# Designing a minibinder for an Actinoplanes FHA domain protein

The target was an FHA domain-containing protein from Actinoplanes.

Target sequence: MNDQFRSPGGAPTTRPNPGATLRPIGTGESFELVVNEPLKLGRGSDNPKISRMLSPFTDVGREHALVILDNSGCVVVTDLDAANGTWVGGERMTSRSSRTVRLPAKLRLGKECFLTLVENPVGPVTDAS

Starting minibinder: NSAEDRALARATIFWRAITGGGRGEITRRQARKMLKWMLKHPKDFRYALEAQKKAKIKKGKNKKKVKKKYKKLFKKFKKLVKKYKKKQ

Folding the sequences together gives this model.
């Protein structure tokens, strides 16, 4: 039986709070996602770094999409009835619907705002507590 | 206290509902942040909850069961918001 093969290192070392980075392409900006902290993507986001990062994209709605990094390291993307649509991996989302995506992922908000979502590197585990 | 514990338990249920049954432990601190977010942004929460309902129906889950579950969740959320406002 050959099902004994496992990834190197045996049991996986997991971090209690996985992280991810959201990058609008062509801006030089990035934003760190924190697990279980919802982030509204839009030119009117109440997160000032996000609203500033998205301000060049006039086809992005003021309340365009909501993203949630979950404890498993996936991102839940919710379209907030965006006029110009939300795209995940080249597929247009059904309006006002949600999708769970594994990282890395590519998003498009409206016509011109391309974003990448990547899992943050897992560094050495320095604190077991 | 038991009132806070019930509110945090409810917030955890709501969180799992808007993440499609998301896995993993949710600490009391995370549940407090989620509760604060839901109460500060109830429109966003309602959109996220409706969006998950829509996604589950599109995936071919039992439509009647899904609608019933989410109707209960919306009703519970309205009660939570009302209860929180009365404590102010």
């Amino acid at each position: 039986m050959n099902d004994q093969f496992r990834s190197p290192g045996g049991a996986p070392t997991t971090r209690p709070n996985p992280g991810a980075t959201l990058r609008p392409i062509g801006t030089g900006e990035s934003f760190e996602l924190v697990v279980n902290e919802p982030l509204k993507l839009g030119r009117g986001s109440d997160n000032p770094k996000i609203s500033r990062m998205l301000s060049p994209f006039t086809d992005v709605g003021r309340e365009h999409a909501l993203v949630i990094l979950d404890n498993s390291g996936c991102v839940v993307v919710t379209d907030l009835d965006a006029a110009n649509g939300t795209w995940v991996g080249g597929e247009r989302m059904t309006s006002r619907s949600s999708r769970t995506v594994r990282l890395p992922a590519k998003l498009r908000l409206g016509k011109e705002c391309f974003l990448t979502l990547v899992e943050n590197p897992v560094g050495p585990v320095t604190d077991a507590s | 206290n038991s009132a806070e514990d019930r509110a945090l338990a409810r917030a955890t249920i709501f969180w799992r509902a808007i993440t499609g049954g998301g896995r993993g432990e949710i600490t009391r601190r995370q549940a407090r942040k989620m509760l604060k977010w839901m109460l500060k942004h109830p429109k966003d929460f309602r959109y996220a909850l409706e969006a998950q309902k829509k996604a589950k129906i599109k995936k071919g889950k039992n439509k009647k069961k899904v609608k019933k579950k989410y109707k209960k969740l919306f009703k519970k959320f309205k009660k939570l918001v009302k209860k929180y406002k009365k404590k102010q």

Every structure and binding outcome described here came from computation rather than experiment.

## 1. K58M

The mutation K58M was predicted to destabilize the complex severely, so the starting design remained the current lead. In helix 3 of the binder, K58 had hydrogen-bonded to target T94; with methionine, no reliable binding arrangement emerged. Methionine has a similar reach but lacks the charged amino group, so the polar tip probably mattered.

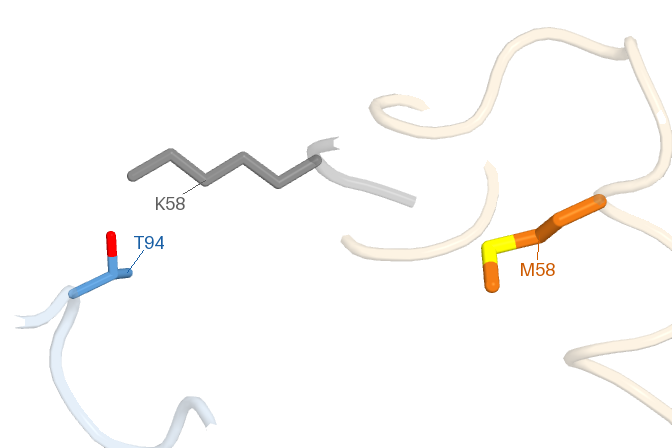
K58M near target T94, overlaid on the earlier pose, with the old side chain gray, the new one orange and the target blue. The close-ups each come from a single predicted structure, whose polar contacts are dashed; the text follows the consensus of the predictions, so the two can differ.

## 2. W15F, K33N and Q52Y

Together, W15F, K33N and Q52Y came out behind in the prediction and were dropped. In helix 1, F15 still lay against target N36 and I68, but lost the P38 contact and, lacking tryptophan's ring NH, the hydrogen bond to N36. In helix 2, N33 reduced a salt bridge with target E37 to a hydrogen bond. Q52 had rested on target S98, whereas Y52 only grazed S98 and T100. Any of these losses could have contributed.

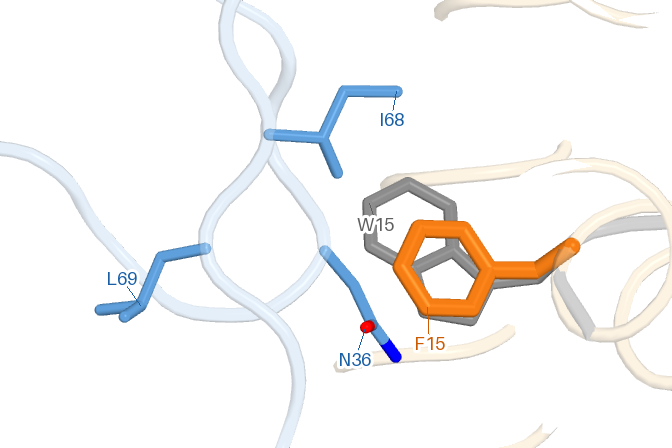
W15F with target N36, I68 and L69, the old binder overlaid on the new pose.

## 3. G21N

G21N was expected to help, and this design became the current lead. The loop glycine had made no lasting target contact, and asparagine only brushed target D70. Elsewhere, binder K33, M34 and H41 gained packing against target E37, P38 and D46, respectively, while binder W15 lost its packing with P38 and I68. The benefit may have come from this resettling of the interface more than from the new side chain's own contact.

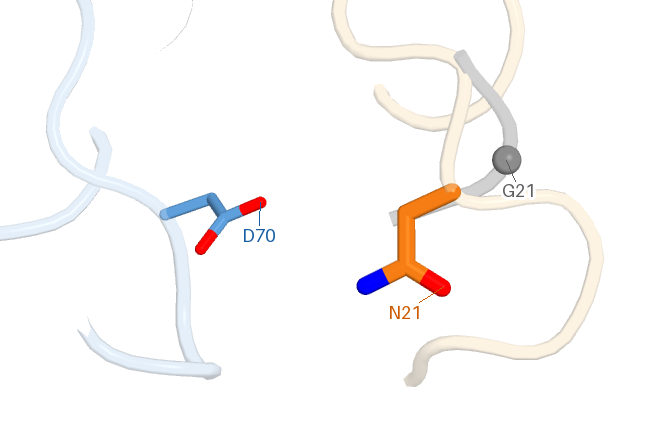
G21N beside target D70.

## 4. W15R, E25I and K33L

With W15R, E25I and K33L, the design was far less likely to bind, by the model, and was discarded. W15 had hydrogen-bonded to target N36 and lain against N36 and N71, the E25 backbone had bonded to target N71, and K33 had paired with target E37. The variant could not be placed with confidence. Leucine cannot form a salt bridge and arginine has no aromatic ring, but the damage could not be assigned to one mutation.

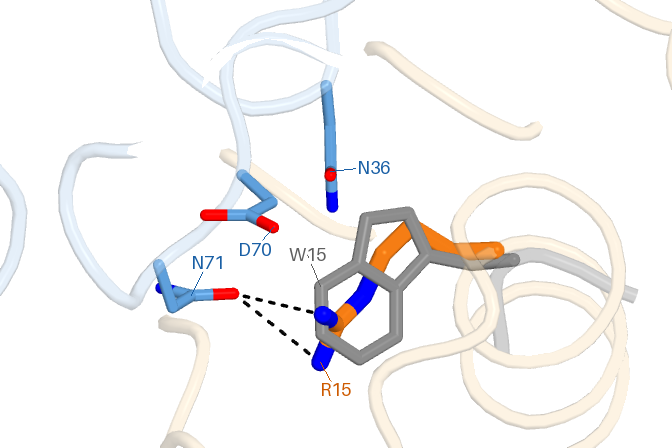
W15R with target N36, D70 and N71.

## 5. A51V and Q52M

The pair A51V and Q52M was expected to hurt badly and was not kept. In helix 3, A51 had sat against target S97 and S98, with Q52 also against S98. The variant had no dependable pose to inspect. Branched valine may have crowded a close approach to the target, although losing the glutamine amide could also have mattered.

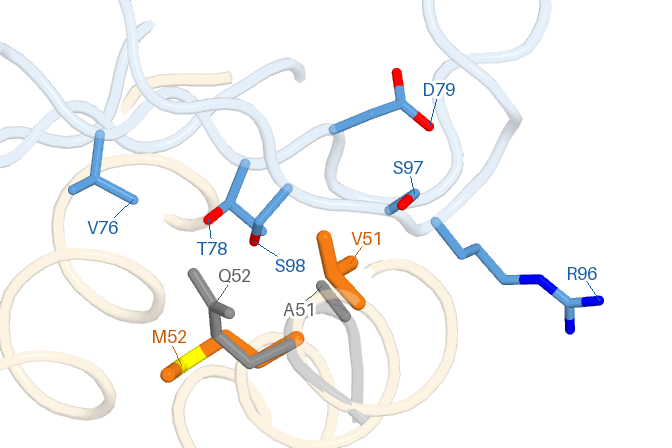
A51V and Q52M overlaid on the earlier pose, with target V76, T78, D79, R96, S97 and S98.

## 6. E50Q

E50Q left the prediction essentially unchanged, and the current lead stood. Glutamate and glutamine at this helix 3 position each made only glancing contact with target R96. Removing the charge probably cost little because it had no close partner in this design.

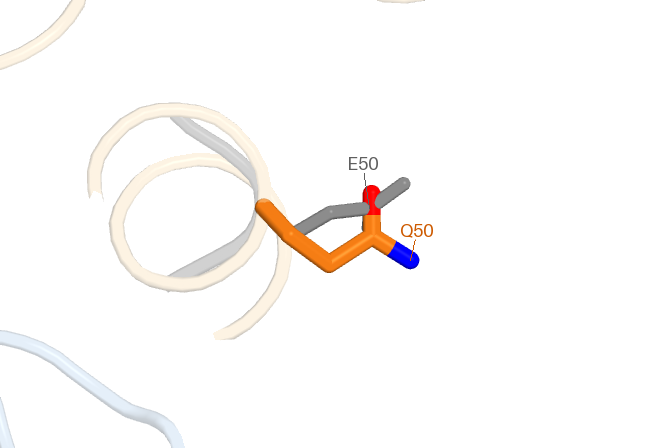
E50Q, with no target residue near enough to be drawn.

## 7. W15H and A55E

Combining W15H with A55E was predicted to stabilize the complex, and both mutations entered the current lead. Histidine, a smaller ring that can still hydrogen-bond, preserved the bond and packing with target N36 while giving up N71. In helix 3, A55 had skimmed target S97 and S98, and E55 skimmed only S98. The binder's E25 gained a backbone hydrogen bond to target N36, while its D44 lost packing with target K40. A compact polar ring may have suited the N36 site, but neither mutation was tested alone.

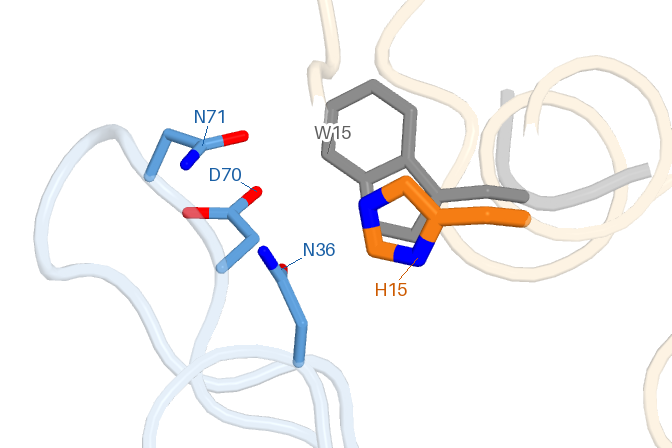
W15H with target N36, D70 and N71.

## 8. A51Y and K54Q

The design carrying A51Y and K54Q fell far behind in the prediction and was set aside. A51 had fitted against target S97 and S98, and K54 had hydrogen-bonded to the target backbone at S95 and R96. No convincing complex was found afterward. As in design 5, a larger residue at binder position 51 may have lacked room, though shortening and neutralizing K54 was another possible cause.

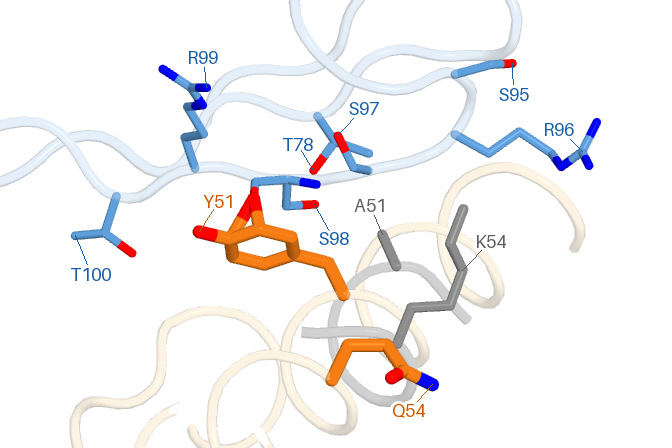
A51Y and K54Q with target T78 and the stretch from S95 to T100.

## 9. I18A, M34I and Y47I

I18A, M34I and Y47I together were expected neither to help nor to hurt, and were not adopted. A18 gave up packing with target I68 and only grazed V76, while binder H15 picked up I68. Position 34 switched from target P38 to N36, and I47 held target L80 and R96 but lost D81. Binder E25, I26 and Q30 also lost interactions with target N36. The even outcome suggested some freedom in these contacts, although opposing effects could have cancelled.

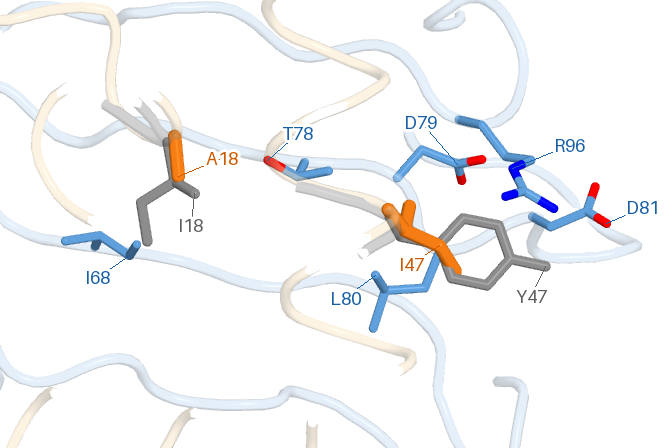
Y47I and I18A with target I68, T78, D79, L80, D81 and R96.

## 10. E25P

By the model, E25P made the design much less likely to bind, so glutamate stayed. This loop residue had formed backbone hydrogen bonds to target N36 and N71, whereas proline managed only a faint contact with N71. Proline has no backbone NH and restricts the shape of a loop, either of which could explain the loss. A side-chain substitution can therefore matter even where the contacts run through the backbone.

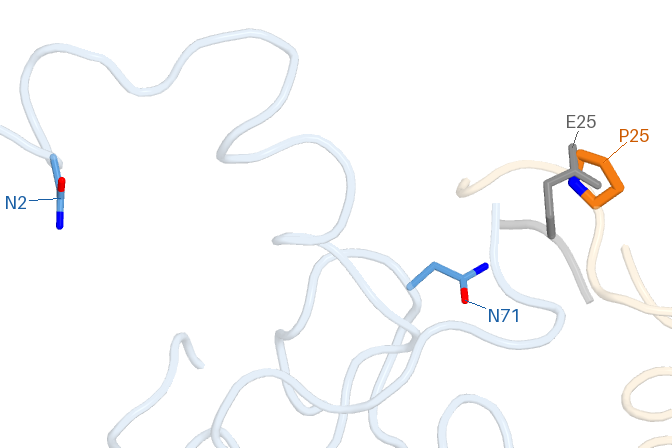
E25P with target N2 and N71.

## 11. H41I

H41I was predicted to destabilize the complex greatly and was rejected. From the loop between helices 2 and 3, H41 had both hydrogen-bonded to target D46 and rested against it. The isoleucine variant's placement was too uncertain to interpret. A hydrocarbon side chain offers a carboxylate no hydrogen bond, which plausibly made it a poor neighbor for D46.

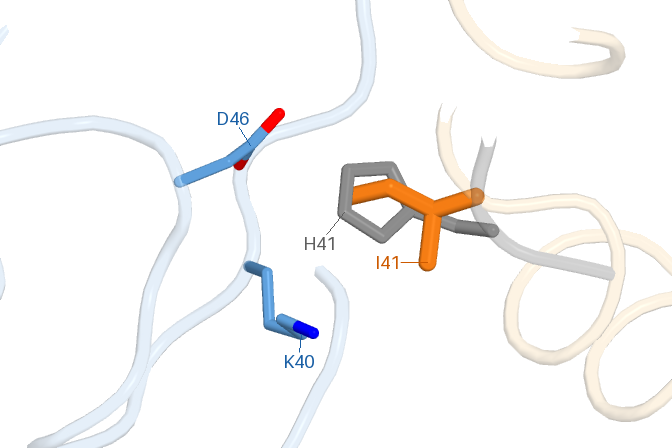
H41I with target K40 and D46.

## 12. T19I, F45W and A51G

The combination of T19I, F45W and A51G came out ahead in the prediction and became the current lead. In the loop after helix 1, I19 kept threonine's contact with target I68 and exchanged V76 for D70. Binder position 45 had no persistent target contact before or after. G51 replaced alanine's packing against target S97 and S98 with a backbone-to-backbone hydrogen bond to S98.

Salt bridges also appeared from binder K43 to target E63 and from binder E50 to target R96, the latter with added packing. Binder I18 lost its packing with target I68, and E25 its bond to target N36. Removing the methyl group at position 51 may have let helix 3 settle closer, though that mutation was not isolated.

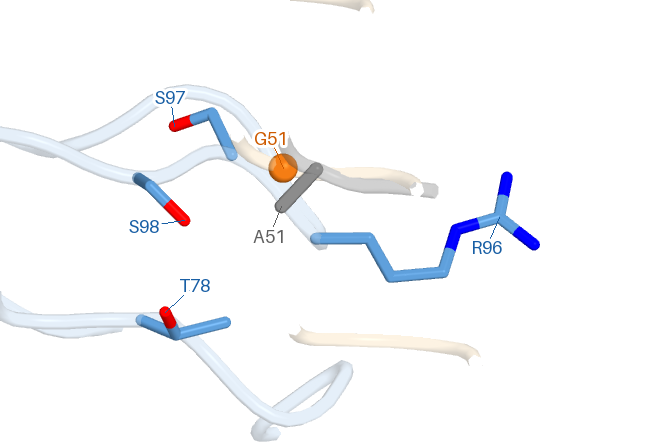
A51G with target T78, R96, S97 and S98.

## 13. I26V and K36R

Introducing I26V and K36R was expected to hurt, and neither was retained. The loop residue I26 had leaned on target N36, but the shorter valine made no sustained contact. Binder position 36 had no regular target partner as either lysine or arginine. Lost reach at position 26 was thus the likelier cause, and renewed packing between binder I18 and target I68 apparently did not compensate.

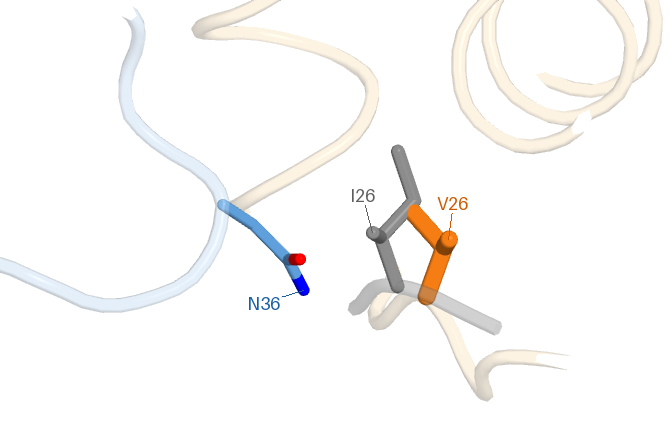
I26V beside target N36.

## 14. R23Y, W37A and H41D

R23Y, W37A and H41D put the design far behind in the prediction, leaving the current lead in place. In the binder, R23 had made a backbone hydrogen bond to target N71, W37 had covered target P38 and L66, and H41 had bonded to target D46. The variant yielded no trustworthy pose. Alanine removed a broad nonpolar surface, and aspartate would have faced another negative charge at D46. Both were plausible causes, and R23Y could not be excluded.

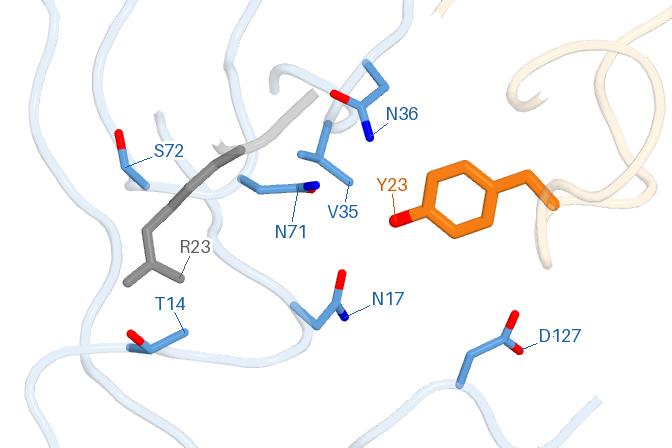
R23Y overlaid on the earlier pose, with target residues including V35, N36, N71 and S72.

## 15. R29L, W37I and H41Q

The model made binding much less likely with R29L, W37I and H41Q, and the set was dropped. Binder position 29 had no steady partner on the target in either form. I37 kept target P38 but touched E37 in place of L66, while Q41 kept the hydrogen bond to target D46 without histidine's packing. Binder D44 gained contact with target L66, and binder I26 lost target N36. Preserving the D46 bond was not enough, suggesting that one or both rings supplied useful packing.

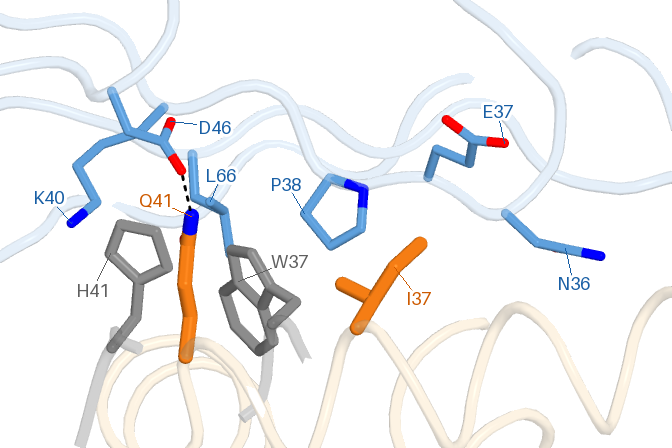
W37I and H41Q with target N36, E37, P38, K40, D46 and L66.

## 16. A3L, K33R and R46K

The design with A3L, K33R and R46K came out about level in the prediction and did not replace the current lead. R33 reproduced lysine's salt bridge to target E37, and binder positions 3 and 46 remained without stable target contacts. Positive charge at position 33 seemed to matter more than which residue carried it.

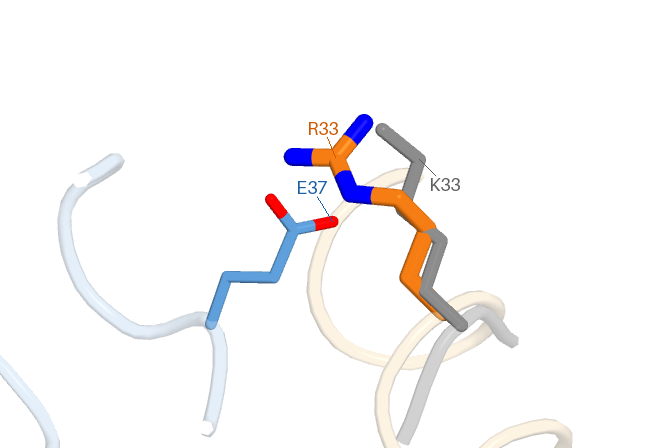
K33R beside target E37.

## 17. E50S

E50S was expected to hurt a great deal, so glutamate was kept. In the current lead, E50 lay against target R96 and formed a salt bridge with it; short, neutral serine scarcely reached it. E50Q had been harmless in design 6, before that pairing existed. The contrast suggested that the position's value depended on the surrounding design, although serine also removed length that glutamine had preserved.

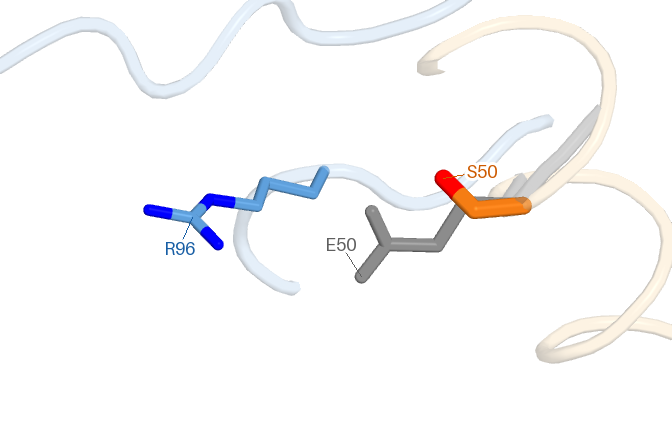
E50S beside target R96.

## 18. D44I and Q52K

D44I with Q52K was predicted to destabilize the complex sharply and was not carried forward. D44 had formed a salt bridge with target K40, despite lying near the like-charged E63. I44 instead made packing contacts with target K40, E63 and L80, while K52 lost glutamine's light contact with target V76 and S98. The binder shifted, losing its E25 bond to target N71, its H41 packing with D46 and its K43 salt bridge to E63. The K40 pairing may have helped position the binder, though Q52K could have contributed to the shift.

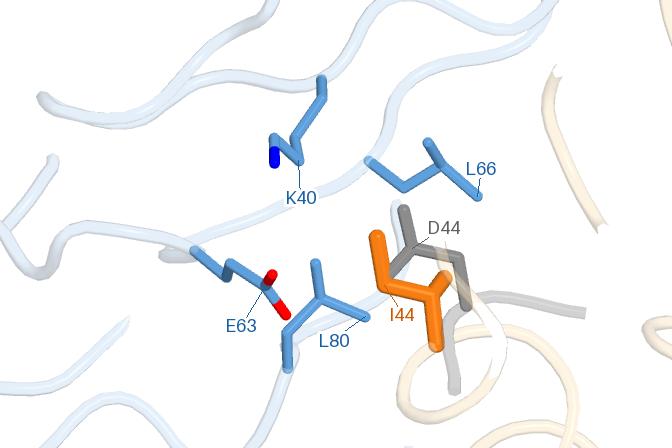
D44I with target K40, E63, L66 and L80.

## The final design and what the predictions favored

Design 12 was the best overall, with a confidently modelled interface, and it came out far ahead of the start in the prediction. It carried W15H, T19I, G21N, F45W, A51G and A55E.

Final sequence: NSAEDRALARATIFHRAIIGNGRGEITRRQARKMLKWMLKHPKDWRYALEGQKKEKIKKGKNKKKVKKKYKKLFKKFKKLVKKYKKKQ

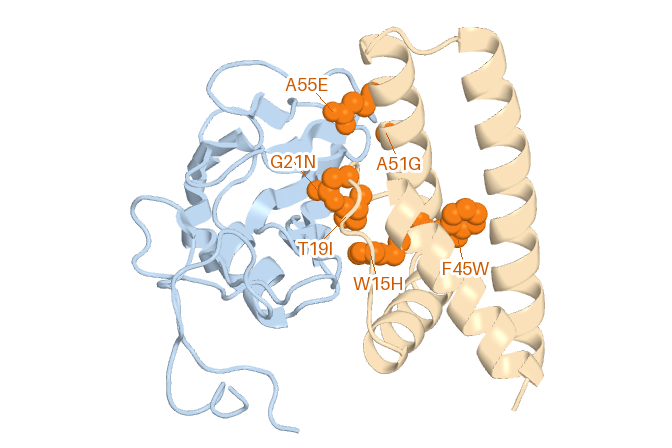
The final complex, with the target pale blue, the binder pale orange and side chains changed from the start shown as orange spheres.

Around target N36, the predictions favored a compact hydrogen-bonding ring at binder position 15, supported by I26 and Q30. In the binder's first loop, I19 covered target I68, N21 hydrogen-bonded to target D70, and R23 and E25 made backbone bonds to target N71. Further along, the binder fared best with a broad aromatic W37 over target P38 and L66, and a polar H41 ring against target D46.

The predictions also favored complementary charges: binder lysine or arginine at 33 for target E37, K43 for E63, D44 for K40, and E50 for R96. Helix 3 did best with glycine at 51 against target S98, a sizeable side chain at 47 over target L80, and lysines at 54 and 58, although K58's initial bond to target T94 was not among the final contacts.

The clearest things to avoid, each tested alone, were proline at binder position 25, isoleucine at 41, serine at 50 and methionine at 58. Combined mutations argued less directly against enlarging position 51, shrinking 26 or 37, and removing the charge at 33 or 44.